User: The target is the miniconductance mechanosensitive channel YbdG: MQEAGGRRIERALYIDMTSIKFCDDEMLARYSKFRLIEDYLAKKTKEIDAYNKQLAIDSSRVDGRHLTNIGTFRAYVDAYLAHNPKVHKSMTRMVRQLSPTEHGLPLEIYVFTNTTEWAEYEGIQADIFDHIIAVAAEFDLRIFQNPTGHDLSEVRKTFTN

The starting minibinder is: QIKLDYEFEDDVIRLYDAETGEVLFELFSDPDAAMPYKIKDPDYIVFFFYDPKEKEVMVLLKDKDGNVEFVDFEEFIKRIQ

In silico complex, binder last:
Amino acid sequence: MQEAGGRRIERALYIDMTSIKFCDDEMLARYSKFRLIEDYLAKKTKEIDAYNKQLAIDSSRVDGRHLTNIGTFRAYVDAYLAHNPKVHKSMTRMVRQLSPTEHGLPLEIYVFTNTTEWAEYEGIQADIFDHIIAVAAEFDLRIFQNPTGHDLSEVRKTFTN
Amino acid sequence: QIKLDYEFEDDVIRLYDAETGEVLFELFSDPDAAMPYKIKDPDYIVFFFYDPKEKEVMVLLKDKDGNVEFVDFEEFIKRIQ
Repeated sequence: MQEAGGRRIERALYIDMTSIKFCDDEMLARYSKFRLIEDYLAKKTKEIDAYNKQLAIDSSRVDGRHLTNIGTFRAYVDAYLAHNPKVHKSMTRMVRQLSPTEHGLPLEIYVFTNTTEWAEYEGIQADIFDHIIAVAAEFDLRIFQNPTGHDLSEVRKTFTN
Repeated sequence: QIKLDYEFEDDVIRLYDAETGEVLFELFSDPDAAMPYKIKDPDYIVFFFYDPKEKEVMVLLKDKDGNVEFVDFEEFIKRIQ
């Protein structure tokens, strides 16, 4: 039974936690070129600056809030899905970070396609994840078990058993 | 030494200094904010994450050599005390 006007995607990317880092000036210069997150970066930078100005810096404990590559990437994924014409715009759309696992930090995509046709659904899901995985590298993130390599074929055998 | 604790109410998590009552920052259902935090002893970088399914704070600890560990908040507090 197909759902009302769409099919659900509920699938996570697993981010290699060792690739999570603070954004330096070079990273932010690159990230600011993604138009989808221009407003996010402006708003978040202002919020962080205001918070850090109010924070009494104690050299023994805390350096304040900082932008991270993973938070910025998550904002990109959210905006990408919100503007994707193949994603159903009135059904649930969530991008959420779940508890870390031994396989990495899950970034869960929960959306509905705008079609109920199986072949179209599979293509939309593949296109979304191909795009998101490719973009993760632009945010200096590694995907645990990147699906684009020969080593992925061997890893898939292990997980499908 | 800072003694950290947290409160969860109305989808907002406040991390505070348990001795002074000072609120250090808020974690909430804002999925696009990681809140890095440096602990003097030892010298780590700390990332706080909220898991909306489990409704709990999880902690990623990254030391200066890049070694990574994740723990729940209760275990984190034991580590830094």

Where does it sit?

Advisor: Its strands and loops cover a mixed surface of the target, including nonpolar Met17, Ile20 and Phe22, a strand around Arg65, helical Tyr40 and Lys44, and the stretch from Gln97 to Pro100. All structures and binding outcomes here are computed, not measured.

User: Do p.Pro31Leu, p.Pro36Ser and p.Tyr37Met together improve or worsen binding?

Advisor: They improve predicted binding, and this variant becomes the parent sequence. Binder Pro36 rested against target Phe22 and His66; Ser36 forms backbone hydrogen bonds with target Asp63 and Gly64. Proline lacks a backbone NH, so replacing it plausibly helps the strands pair. Binder Leu31 trades target Arg74 for Thr68, Ile70 and Gln97, and Met37 gains target Val62, so the credit cannot be assigned.

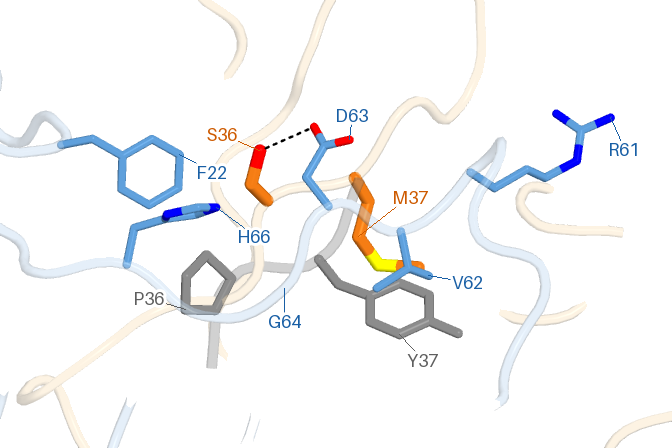
Mutations p.Pro36Ser and p.Tyr37Met near target Phe22, Val62 and Asp63, with the old binder overlaid on the new pose; old side chains are gray, new ones orange and target residues blue. The close-ups each come from a single predicted structure, whose polar contacts are dashed; the text goes by what most predictions agree on, which may be fewer bonds.

User: Tell me what p.Phe25Val with p.Ser29Thr does to affinity.

Advisor: Predicted affinity is about unchanged, so the parent sequence stays. Binder Phe25 lay against target Tyr51, Leu55 and Ile57, whereas the smaller valine only grazes that patch. Binder position 29 contributes little either way. The ring appears dispensable.

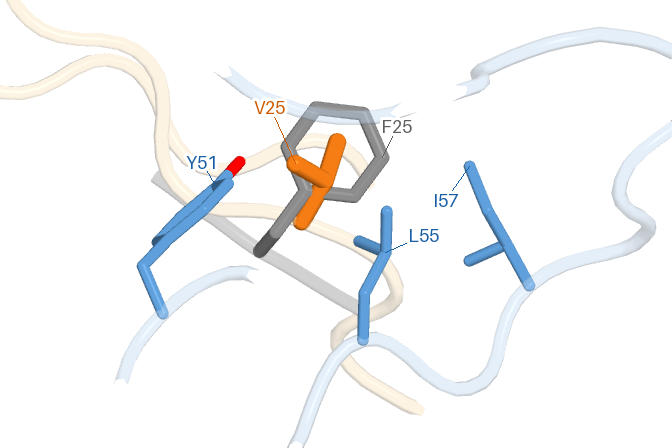
Mutation p.Phe25Val beside target Tyr51, Leu55 and Ile57.

User: Do p.Leu31Asn and p.Lys38Asp reduce affinity?

Advisor: No, the prediction stays level, and neither is kept. Binder Asn31 loses leucine's contacts, and Asp38 gives up lysine's salt bridge to target Asp63 and backbone pairing with Arg61. The pose shifts, and new contacts, such as binder Phe47 with target Phe22, may compensate.

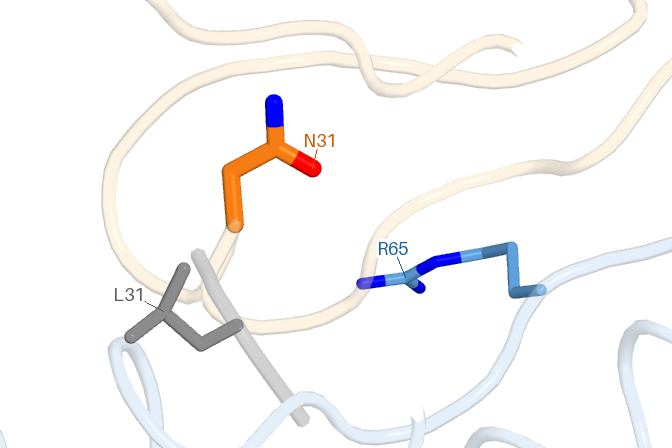
Mutation p.Leu31Asn near target Arg65, with the old binder overlaid on the new pose.

User: Is binding impaired by p.Glu26Lys, p.Met35Leu and p.Lys38His?

Advisor: No, it is predicted to be preserved, and the parent sequence stands. Binder position 26 bonds to target Tyr51 through its backbone, which may be why reversing the charge is tolerated. Binder Leu35 swaps target Tyr51 and Arg65 for Val62 and Gly64, while His38 replaces the salt bridge to target Asp63 with a hydrogen bond.

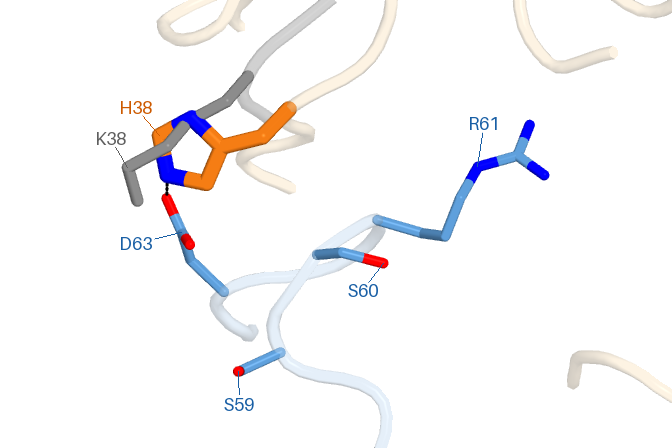
Mutation p.Lys38His beside target Arg61 and Asp63.

User: Categorise p.Phe25Leu with p.Ala33His: affinity-enhancing, affinity-reducing or affinity-neutral.

Advisor: Affinity-neutral in the prediction, so neither carries forward. Shrinking binder Phe25 again loosens its contact with target Tyr51. Binder His33 lies against target Arg74 instead of alanine's partners, Ile48 and Arg65, in what seems an even exchange.

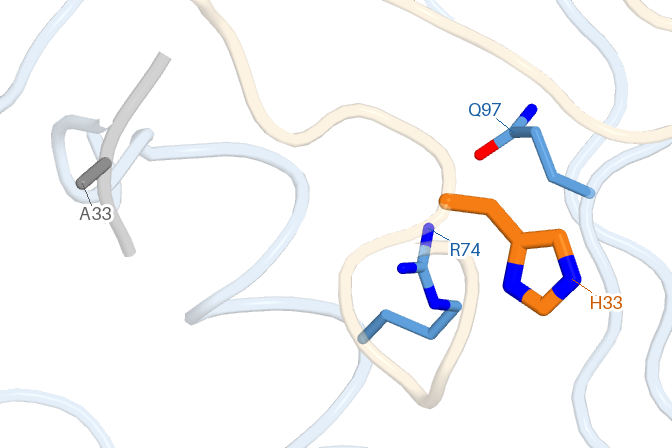
Mutation p.Ala33His near target Arg74 and Gln97, with the old binder overlaid on the new pose.

User: What consequence do p.Glu26Leu and p.Ile45Asn have for binding?

Advisor: Modelled binding becomes stronger, and both enter the parent sequence. Binder Leu26 packs against target Tyr51, where glutamate offered a backbone hydrogen bond, and Asn45 touches target Phe22 as isoleucine did. Binder Phe47 gains target Lys21 and Phe22, but it also does so in a neutral variant, so the contacts explain the gain poorly.

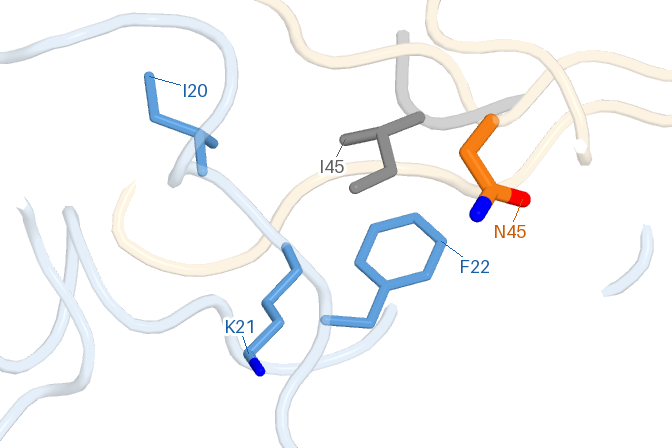
Mutation p.Ile45Asn beside target Ile20, Lys21 and Phe22.

User: Does combining p.Lys38Arg and p.Phe70Met improve or worsen binding?

Advisor: It improves computed binding, and both are kept. Binder Arg38 retains backbone pairing with target Arg61 and forms a salt bridge to Asp63, which lysine no longer makes in the parent sequence. Flexible binder Met70 stays on target Pro100 and adds backbone bonds to Arg156 and Thr158. Either mutation could be responsible.

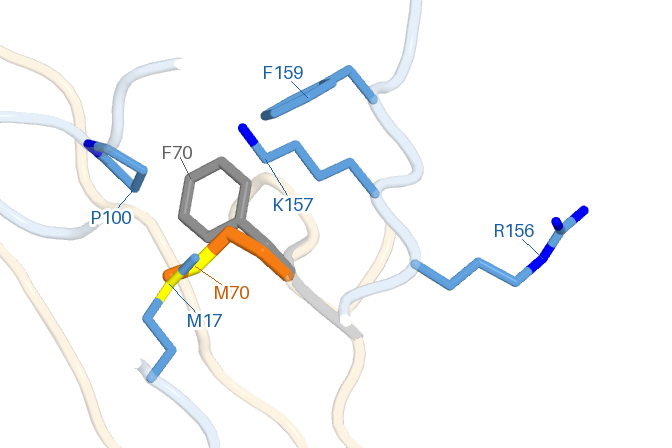
Mutation p.Phe70Met near target Met17, Pro100 and Arg156.

User: What do p.Pro52Glu and p.Lys62Arg do to affinity?

Advisor: They lower predicted affinity sharply and are discarded. Binder Lys62 bonded to the backbone of target Thr18 and Ile20; the bulkier arginine reaches only Ile20. Binder Glu52 gains target Arg96 and firms up proline's faint contact with Gln97, but the pose shifts and binder Asp32 and Ala33 lose packing. Local gains may come at the expense of the overall fit.

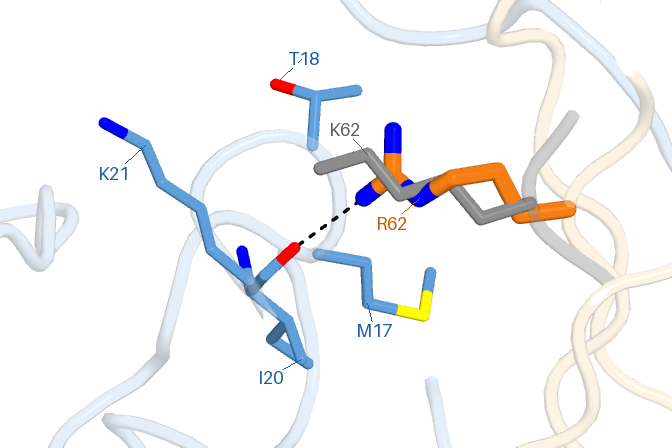
Mutation p.Lys62Arg beside target Thr18 and Ile20.

User: Do p.Asp32Asn, p.Ser36Pro and p.Met70Phe reduce affinity?

Advisor: Yes, greatly, according to the prediction, so the parent sequence stays. Uncharged binder Asn32 keeps hydrogen bonds to target Tyr40 and Thr68 but loses aspartate's salt bridges to Lys44 and Arg74. Binder Pro36 gives up strand pairing with target Asp63 and Gly64, and Phe70 loses the bonds to target Arg156 and Thr158. Any of these could matter.

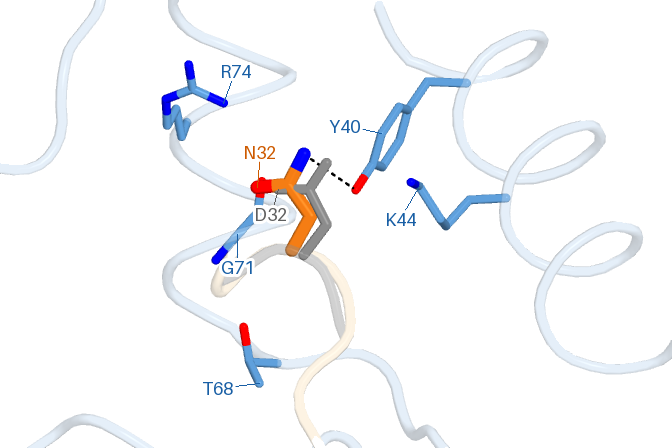
Mutation p.Asp32Asn among target Tyr40, Lys44, Thr68 and Arg74.

User: Is binding impaired by p.Ala34Gly, p.Met35Tyr and p.Phe49Leu?

Advisor: Not at all; it is predicted to be enhanced, and all three join the parent sequence. Binder Tyr35 keeps methionine's packing with target Tyr51, Val62 and Arg65 and adds a hydrogen bond to Arg65, a setting that plausibly suits a ring with a polar tip. Binder Gly34 leaves target Phe22 but still pairs with His66. Binder Leu49 keeps target Gln97 while trading Ile20 and Leu105 for Pro100.

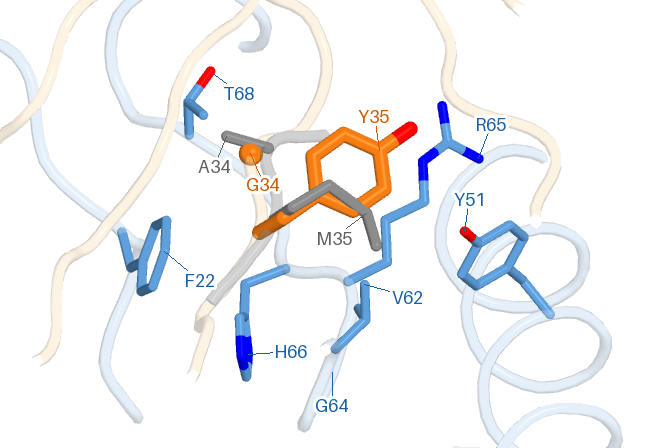
Mutations p.Met35Tyr and p.Ala34Gly near target Tyr51, Val62, Arg65 and His66.

User: How would you categorise p.Asp32Thr, p.Gly34Tyr and p.Gln81Asp together?

Advisor: Strongly affinity-reducing in the model, and none is kept. Binder Thr32 loses aspartate's hold on target Tyr40, Lys44 and Thr68. Binder Tyr34 no longer pairs with target His66, perhaps because its ring crowds the strands, and the pose moves. Binder position 81 only brushes target Arg61 either way.

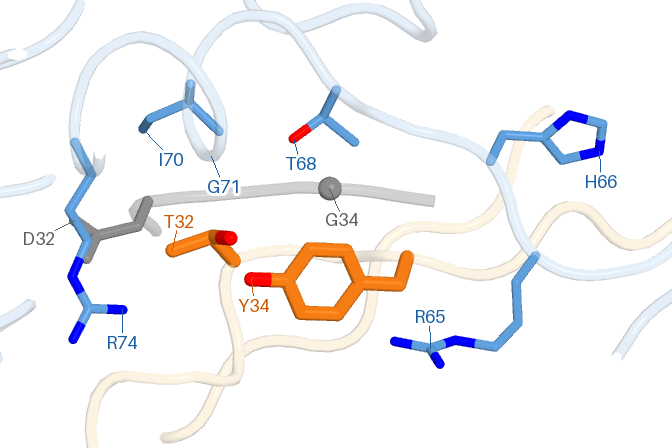
Mutations p.Asp32Thr and p.Gly34Tyr near target His66, Thr68 and Arg74, with the old binder overlaid on the new pose.

User: What follows for binding from p.Asp32Tyr and p.Pro52Asn?

Advisor: Predicted binding becomes much weaker, so both are dropped. Binder Tyr32 leans on target Arg74 in place of aspartate's salt bridge and hydrogen bonds. Binder Asn52 exchanges proline's packing on target Leu98 and Ser99 for a bond to the Gln97 backbone. The repeated losses suggest that a small acid suits binder position 32, though it never changes alone.

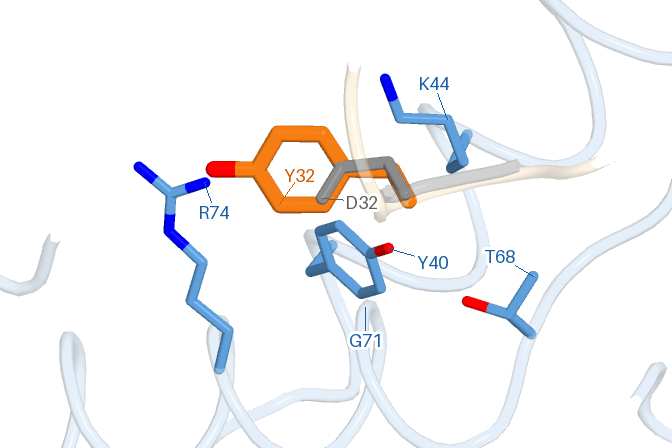
Mutation p.Asp32Tyr among target Tyr40, Lys44, Thr68 and Arg74.

User: Do p.Asp30Asn, p.Tyr35Asn and p.Arg38Gln improve or worsen binding?

Advisor: They worsen predicted binding considerably, and the parent sequence stands. Binder position 30 remains marginal. Short, polar binder Asn35 loses tyrosine's packing and its hydrogen bond to target Arg65, while Gln38 loses the salt bridge to target Asp63. Since earlier variants tolerate losing that bridge, position 35 is the likelier cause.

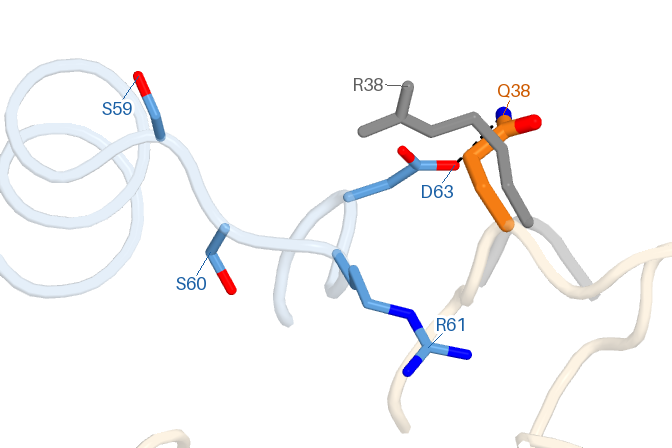
Mutation p.Arg38Gln beside target Ser60, Arg61 and Asp63.

User: Tell me what p.Phe47Trp, p.Lys62Ile and p.Val68Asn do to affinity.

Advisor: They lower computed affinity steeply and are not kept. Binder Trp47 holds target Ile20 and reaches Ile70 but leaves Lys21, Phe22 and Thr68, perhaps being too large. Binder Ile62 touches target Phe22 but cannot donate lysine's hydrogen bonds. Binder Asn68 trades packing on target Thr18 for a bond to the Met17 backbone.

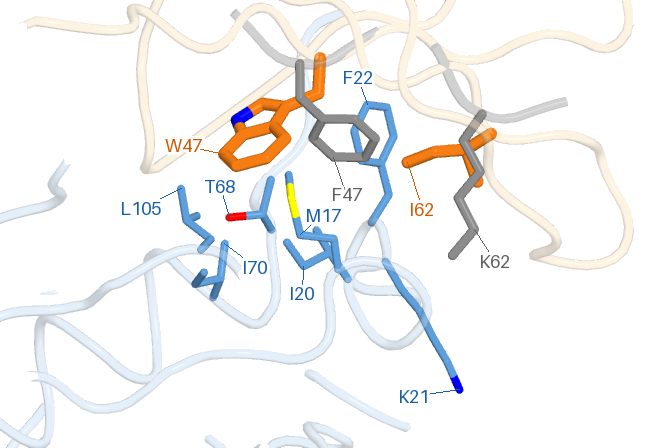
Mutations p.Phe47Trp and p.Lys62Ile near target Ile20, Phe22, Thr68 and Ile70.

User: Do p.Asp51Ile, p.Leu60Lys and p.Gln81Ile reduce affinity?

Advisor: Yes, the prediction is far worse, and they are rejected. The variant cannot be placed reliably, so its contacts are unknown. Isoleucine cannot replace the side-chain hydrogen bond from binder Asp51 to target Ser99, and lysine puts a charge where binder Leu60 met nonpolar target Met17; either might be costly. Binder Gln81 was hardly involved.

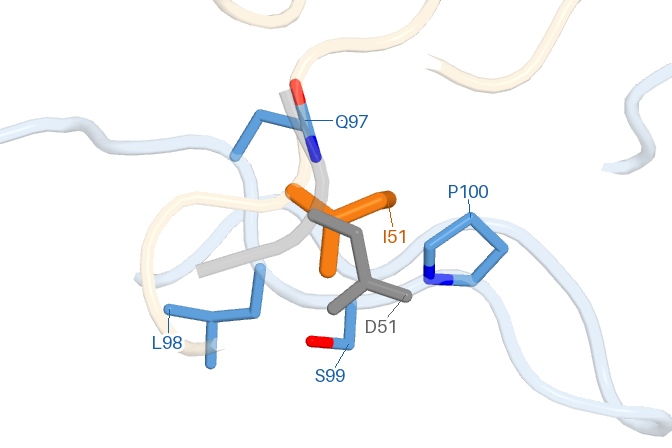
Mutation p.Asp51Ile near target Ser99 and Pro100, with the variant overlaid on the parent sequence's pose.

User: Which design comes out best?

Advisor: The one carrying p.Glu26Leu, p.Pro31Leu, p.Ala34Gly, p.Met35Tyr, p.Pro36Ser, p.Tyr37Met, p.Lys38Arg, p.Ile45Asn, p.Phe49Leu and p.Phe70Met. It is predicted to bind far better than the start, with a confidently modelled interface.

Its sequence is: QIKLDYEFEDDVIRLYDAETGEVLFLLFSDLDAGYSMRIKDPDYNVFFLYDPKEKEVMVLLKDKDGNVEMVDFEEFIKRIQ

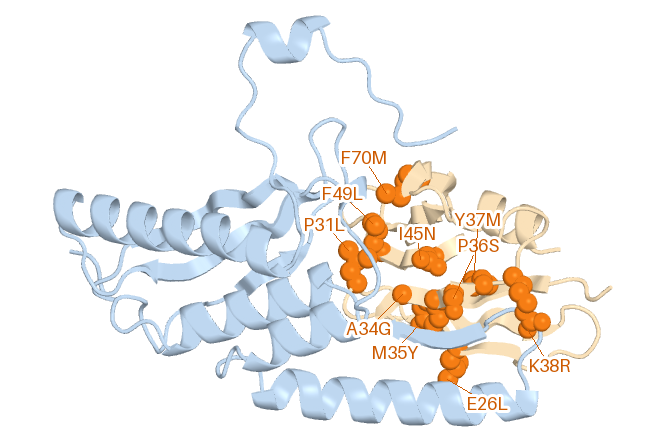
The whole final complex, with the target pale blue, the binder pale orange and side chains that differ from the start as orange spheres.

User: What does this target want from a binder?

Advisor: The predictions favor a strand that pairs with the target's backbone from Arg61 to Thr68. Along it, they favor binder Asp32 facing target Tyr40 and Lys44, a small residue at 34, a sizeable one such as tyrosine at 35 against target Tyr51 and Arg65, and serine at 36. Binder Arg38 complements target Asp63, though its charge looks negotiable.

Elsewhere, they favor binder Phe47 over target Ile20 and Phe22, Lys62 bonding to the target backbone at Thr18 and Ile20, nonpolar Leu60 and Met70 at target Met17, and Asp51 and Pro52 beside target Ser99. Binder positions 25 and 33 appear tolerant.

They disfavor replacing binder Asp32, Pro52 or Lys62, proline at 36, extra bulk at 34 or 47, a short polar residue at 35, and the pairing of nonpolar 51 with charged 60. Because the mutations come in groups, each single-position preference remains an inference.